The target is a DUF190 domain-containing protein: MTHHPASALRVMILLSENDTWHHKPLYSEVVHRARAAGLAGASVFRGIEGFGASALVHTSRILSLSEDLPIVVVIVDSESKVRAFLPELDEILSDAVVLVDPVEFIRYQTEPHR

The starting minibinder is: SPPVYYEEDGKQVMEQLLSNGVRMKIIKDRDKNGEPVIKMVLYFPDGSVQVFKSPEKEPILEQ

This is the structural model for those sequences.
Amino acid sequence: MTHHPASALRVMILLSENDTWHHKPLYSEVVHRARAAGLAGASVFRGIEGFGASALVHTSRILSLSEDLPIVVVIVDSESKVRAFLPELDEILSDAVVLVDPVEFIRYQTEPHR
Amino acid sequence: SPPVYYEEDGKQVMEQLLSNGVRMKIIKDRDKNGEPVIKMVLYFPDGSVQVFKSPEKEPILEQ
């Protein structure tokens, strides 16, 4: 069994739809920076329903979370690209929860032998 | 924690316990027009639950 060809990370950035950066939605700025950094892409998931407080999204803003719809930006890319990108978010993220989890990229090869 | 994959109500589900105790389900579903949509359900340690979906018309751009 050969070694895995790639190592990847999944980043999930938990935001509020009402968070802004320079008068623009913060989630849009995250996507913009991800594209500028050459990442493969970013998926934006929008909150549509829920119950209870989402305390992990806004741990430093207790109770204000109840008025905002949550957003999750999901990025999957190589570990090296993700690690180079995350510091760029320090400027624009203040109280956001960022979840980083390794993912395995498994490519099943049905090609002729090398 | 490693993800677990299963089928529920005819939908493919991926479930995973994340690093901060959040439990996540990714569900491959269909919208009212029958088009594929991905839902994500987050179960937070305080007992709250939040459901998300990818936008049907908003692009999530890849290069």
């Amino acid at each position: 069994m050969t070694h895995h060809p790639a190592s990847a990370l999944r980043v999930m950035i938990l935001l509020s739809e009402n968070d802004t950066w320079h008068h623009k939605p913060l989630y849009s700025e995250v996507v913009h920076r991800a594209r500028a950094a050459g990442l493969a892409g970013a998926s934006v998931f929008r909150g549509i329903e829920g119950f209870g407080a989402s305390a992990l999204v806004h741990t430093s803003r207790i109770l204000s979370l109840s008025e905002d719809l949550p957003i999750v930006v999901v990025i999957v890319d190589s570990e090296s690209k993700v690690r180079a990108f995350l510091p760029e978010l320090d400027e624009i993220l203040s109280d956001a929860v960022v979840l980083v989890d390794p993912v395995e990229f498994i490519r099943y090869q049905t090609e002729p032998h090398r | 924690s490693p993800p677990v994959y299963y089928e529920e109500d005819g939908k493919q589900v991926m479930e995973q316990l994340l690093s901060n105790g959040v439990r996540m389900k990714i569900i491959k579903d269909r919208d009212k027009n029958g088009e594929p949509v991905i839902k994500m359900v987050l179960y937070f340690p305080d007992g709250s639950v939040q459901v998300f979906k990818s936008p049907e018309k908003e692009p999530i751009l890849e290069q």

All structures and binding effects here are computed rather than measured, and may be mistaken.

The first mutant is I38R+L61F. Binder I38, on strand 4, rests against target F45, while loop residue L61 grazes target A40. Predicted binding holds, so the starting design remains the incumbent, our best so far. R38 still meets F45, and F61 spreads over target V31, A34, R35 and A40 through A42. More contact need not mean a better design.

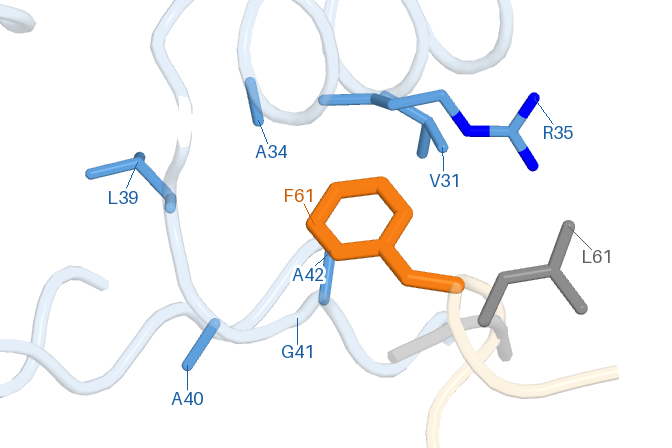
L61F, with the old side chain in gray, the new in orange, and target residues including V31, R35 and A40 in blue. In every panel, a dashed line is a polar contact in that particular model; a bond that most other predictions lack is treated as absent in the text.

S54R replaces a strand 5 serine that only brushes target V44 and F45. After this substitution, the predicted affinity is much higher, and the mutant becomes the incumbent. R54 lies against target F45, probably because its long side chain can cover an aromatic ring that serine hardly reaches.

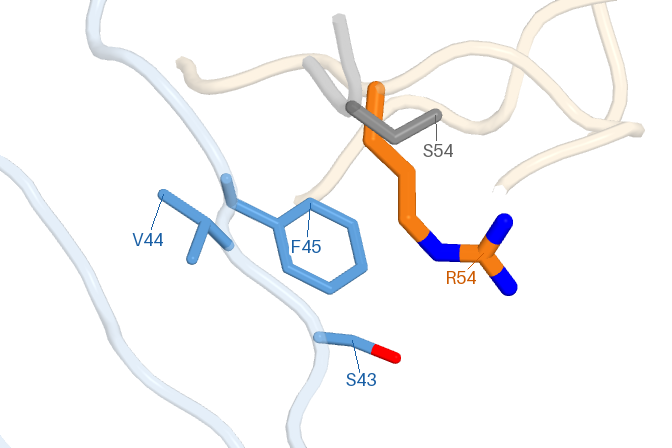
S54R beside target S43, V44 and F45.

I38Y+Q50L changes the isoleucine on target F45 and a strand 5 glutamine that skims target E49 through G52 and P70. In the model, this mutant's binding greatly underperforms the incumbent's. L50 reaches target L63 and P70, but Y38 finds no lasting contact. Losing F45 may be the cost, though neither substitution is tested alone.

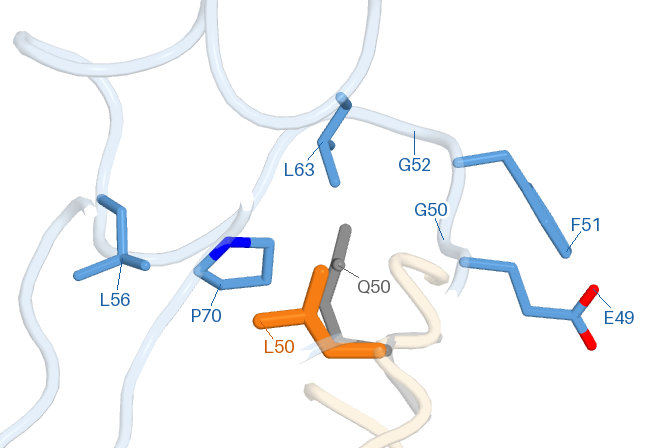
Q50L with target E49 through G52, L63 and P70.

In L18F+L61V, the original strand 2 leucine sits against target M12 and D101, and L61 lightly touches target G41. The interface is predicted to bind far worse. The mutant cannot be placed reliably on the target, so its contacts are unknown. Crowding by a ring at binder position 18 is one possibility.

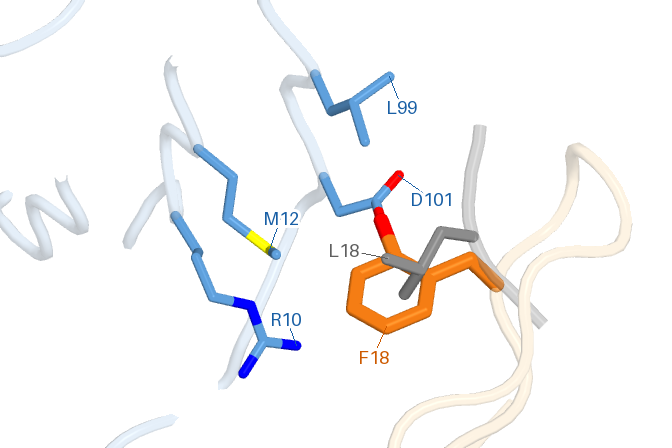
L18F among target R10, M12, L99 and D101.

F52M alters a strand 5 phenylalanine nestled among target F45, R46, G47, P70, I71 and V72. The calculation places it below the incumbent. Methionine keeps much of this patch but gives up P70 and I71, suggesting that a flexible chain fills the site less well than a broad ring.

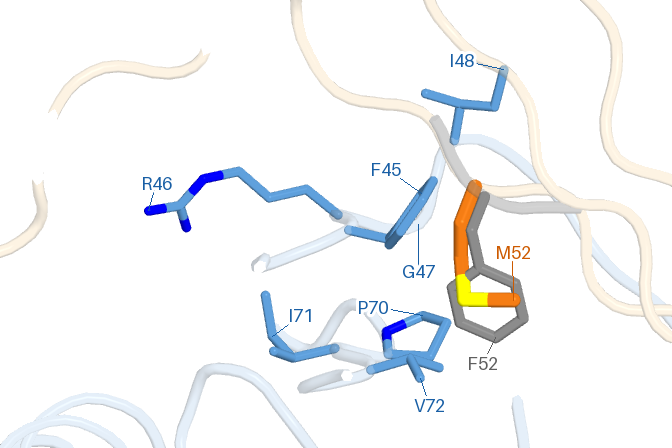
F52M with target F45 through I48 and P70 through V72.

E58H replaces a loop glutamate that hydrogen-bonds to the backbone of target V44. Binding is expected to hold, and the incumbent stays. H58 only grazes target S43, so the lost bond seems to matter little, as is common where water can take a partner's place.

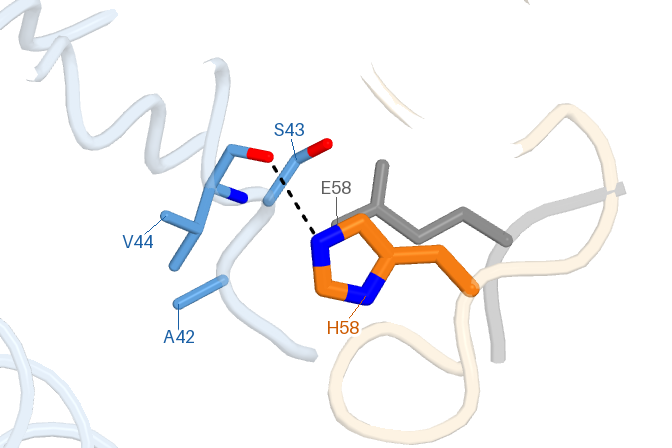
E58H near target A42, S43 and V44.

F52S returns to the binder ring that spans target F45 through G47 and P70 through V72. The computed affinity is lower. Serine retains only F45 and R46, although binder Q50 now settles on target P70. As with methionine, the likely problem is incomplete coverage of a hydrophobic patch.

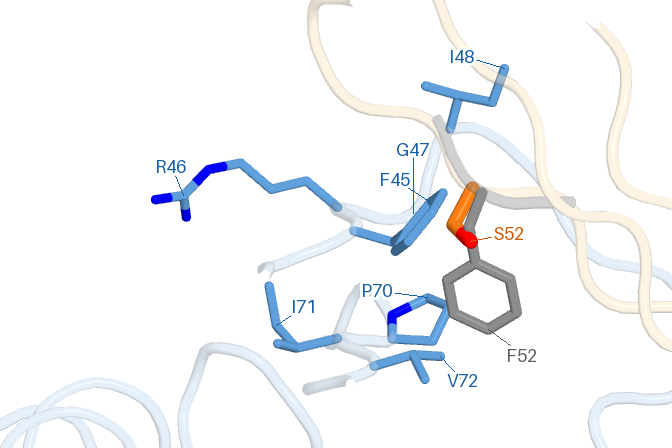
F52S with target F45 through I48 and P70 through V72.

L18H changes only the leucine lying on target M12 and D101. Its modelled binding falls far short of the incumbent's. H18 touches and hydrogen-bonds to D101 but leaves M12, and binder S19 loses a hydrogen bond to D101. The new polar contact apparently displaces an existing one while sacrificing nonpolar packing.

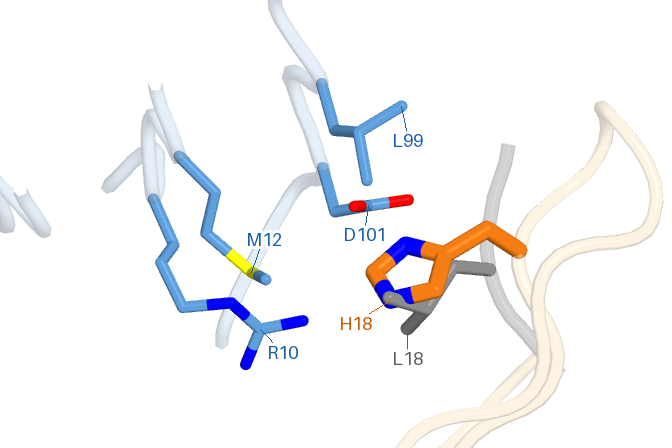
L18H among target R10, M12, L99 and D101.

R54I exchanges the arginine on target F45 for a branched hydrophobic residue. This interface is predicted to bind much worse. No dependable bound arrangement emerges, so contacts cannot explain the loss, but hydrophobicity alone seems insufficient here.

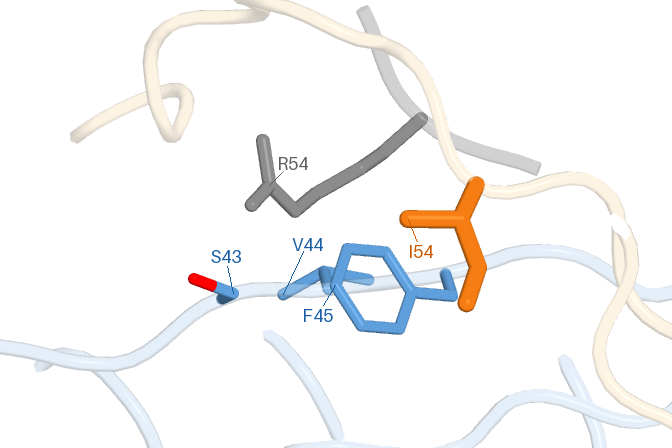
R54I beside target S43, V44 and F45.

In D46S+V51E, the loop aspartate skirts target A53 through A55, while the strand 5 valine packs against target I48 and E49 and pairs with their backbones. Prediction ranks the mutant below the incumbent. E51 keeps only I48, S46 has no stable contact, and binder S48 leaves target G52. Repulsion between E51 and target E49 is plausible, though D46S may contribute.

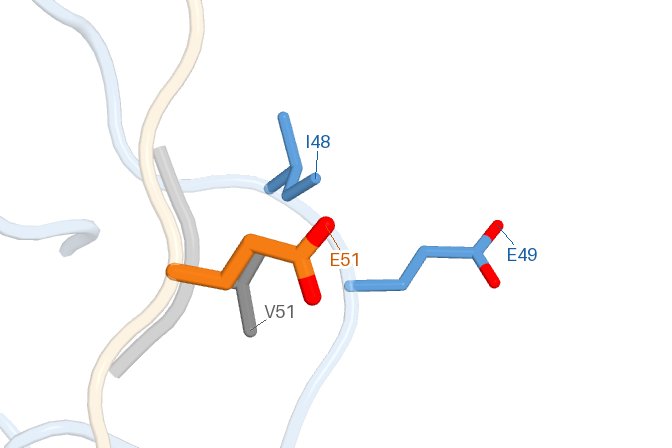
V51E opposite target I48 and E49.

N20A+F44W changes a loop asparagine that brushes target L99 and a strand 4 phenylalanine resting on target L14, L56 and V57. Predicted binding improves, and both substitutions join S54R in the incumbent. A20 still only brushes L99, while W44 keeps L14 and trades L56 and V57 for target V97. The larger ring may suit this nonpolar surface, but the credit belongs to the pair.

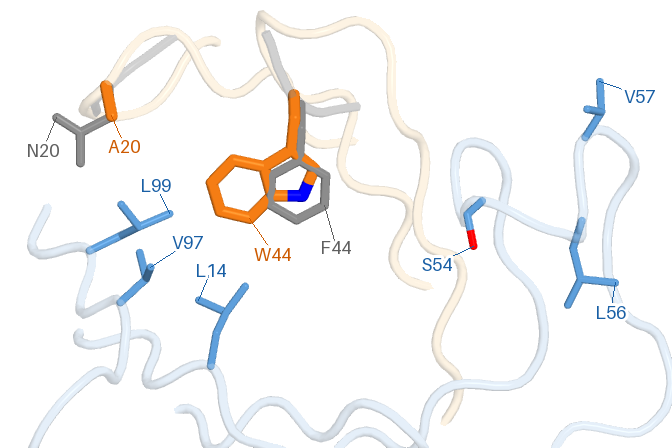
N20A+F44W with target L14, L56, V57, V97 and L99.

S19R+V51W replaces a strand 2 serine hydrogen-bonded to target V100 and D101, along with the valine paired with target I48 and E49. The expected affinity is about the same, and neither substitution is kept. R19 retains its backbone bond to D101 and lies along target D101 and P102, while W51 holds only I48. Gains and losses may cancel.

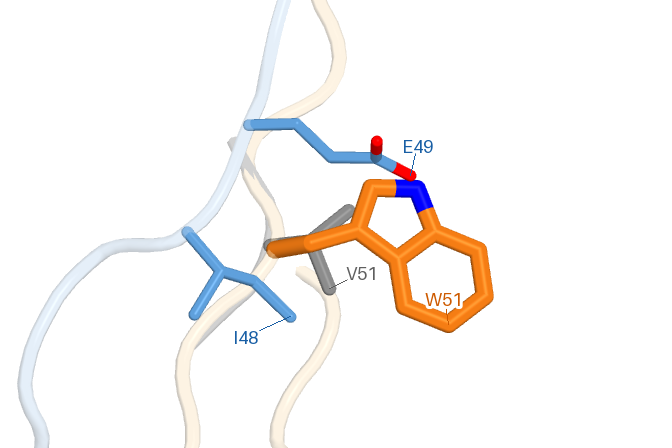
V51W opposite target I48 and E49.

R54V shortens the binder arginine that covers target F45. Its predicted binding trails the incumbent's by a wide margin. Valine still touches F45, but the interface shifts: binder M24, I38 and K53 lose their packing on target M12, F45 and I48, respectively, while binder K39 reaches target I48 and binder S48 bonds to the backbone of target S54. Since serine, isoleucine and valine all fare poorly, arginine's length or charge probably matters.

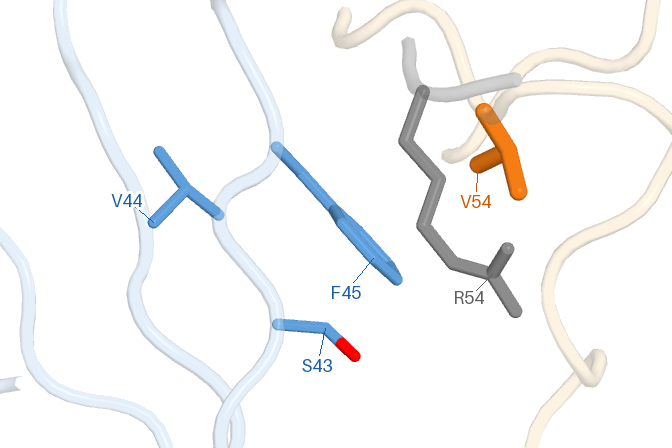
R54V beside target S43, V44 and F45.

In M40F+V49H, the strand 4 methionine lies among target M12, F45 and V72, and the valine pairs its backbone with that of target F51. The modelled interface binds far worse. There is no trustworthy placement to inspect. A rigid ring may not fit where methionine bends, but the histidine could also be responsible.

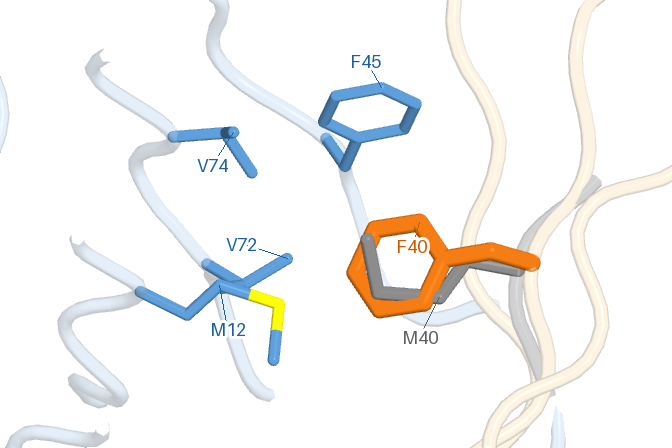
M40F among target M12, F45, V72 and V74.

K53E+Q63N changes a strand 5 lysine, which pairs with the backbone of target R46 and leans on target I48, and a terminal glutamine with no steady partner. The calculation puts this mutant above the incumbent, and both substitutions carry forward. E53 keeps the same contacts, N63 stays free, and binder D46 and S48 gain hydrogen bonds to target S54. A negative charge near R46 may help, although its effect is not isolated.

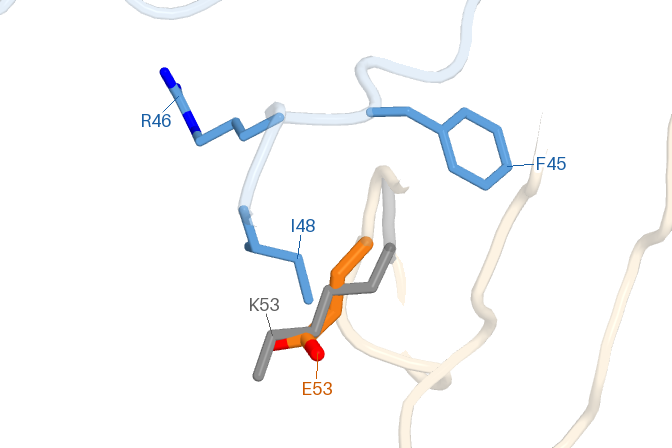
K53E with target F45, R46 and I48.

L61A+E62D trims a loop leucine, now resting on target R35 and G41, and a glutamate with no persistent contact. Computed binding holds, and the incumbent is unchanged. Neither new residue engages the target, and the bonds from binder D46 and S48 to target S54 disappear. Both those bonds and the leucine's packing therefore look dispensable.

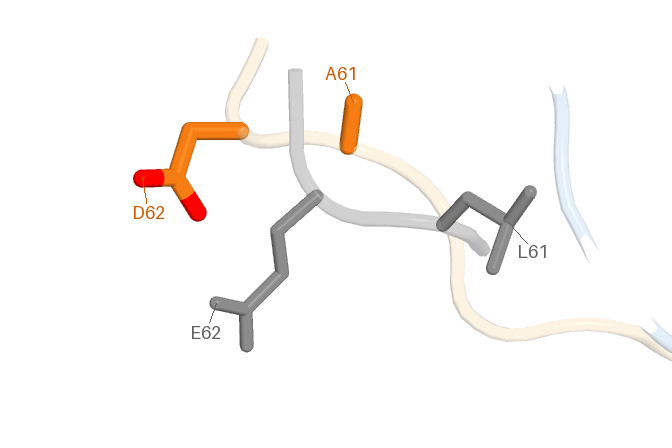
L61A+E62D, with the old binder overlaid on the new pose and no target residue near enough to draw.

I38V+E62D shortens the isoleucine on target F45 and the same unengaged glutamate. The predicted affinity is essentially the same, so neither is adopted. V38 still meets F45 and D62 makes no lasting contact, suggesting that a slightly smaller aliphatic residue suffices at binder position 38.

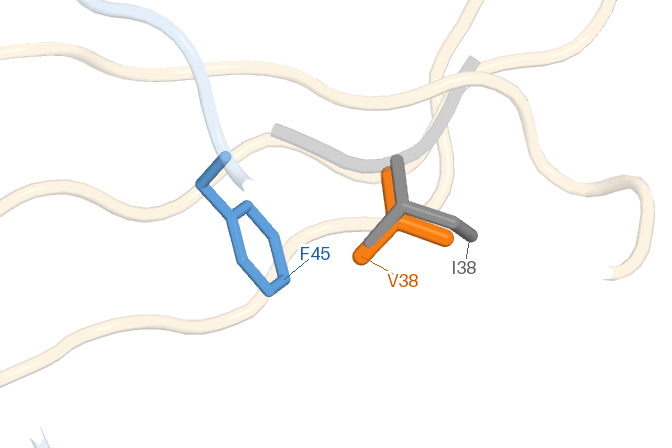
I38V next to target F45.

The best design overall carries N20A+F44W+K53E+S54R+Q63N and is predicted to bind far better than the start, with a confidently modelled interface: SPPVYYEEDGKQVMEQLLSAGVRMKIIKDRDKNGEPVIKMVLYWPDGSVQVFERPEKEPILEN

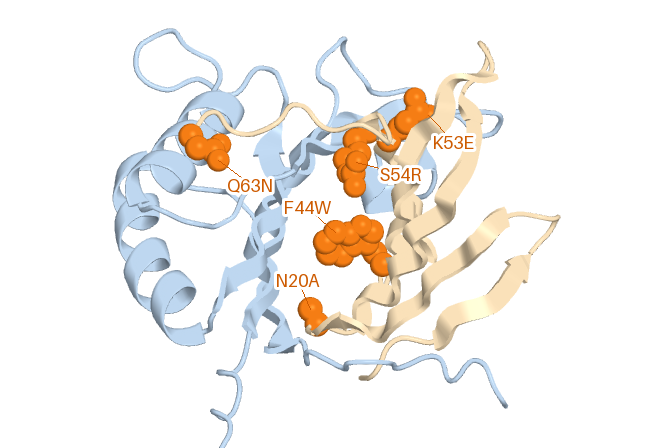
The whole final complex, with the target pale blue, the binder pale orange, and side chains that differ from the start as orange spheres.

The predictions favor a binder that pairs a strand with the target's backbone and covers the neighboring hydrophobic surface. Binder V49, V51 and E53 supply the pairing along target R46 through F51. Among the side chains tried, the clearest preferences are arginine at binder position 54 over target F45, phenylalanine at 52 reaching target P70 through V72, and leucine at 18 on target M12. Binder M24, M40, L42 and an aliphatic residue at 38 fill out this nonpolar face. Tryptophan at 44 and glutamate at 53 are favored too, each in company with a second substitution.

In the binder, the predictions argue against short or beta-branched residues at 54, removing the ring at 52, and histidine at 18. Paired substitutions also cast suspicion on aromatic rings at 18, 38 and 40, and on an acid at 51 beside target E49. Binder loop positions 58, 61 and 62 can accept changes, but those tried bring no predicted gain.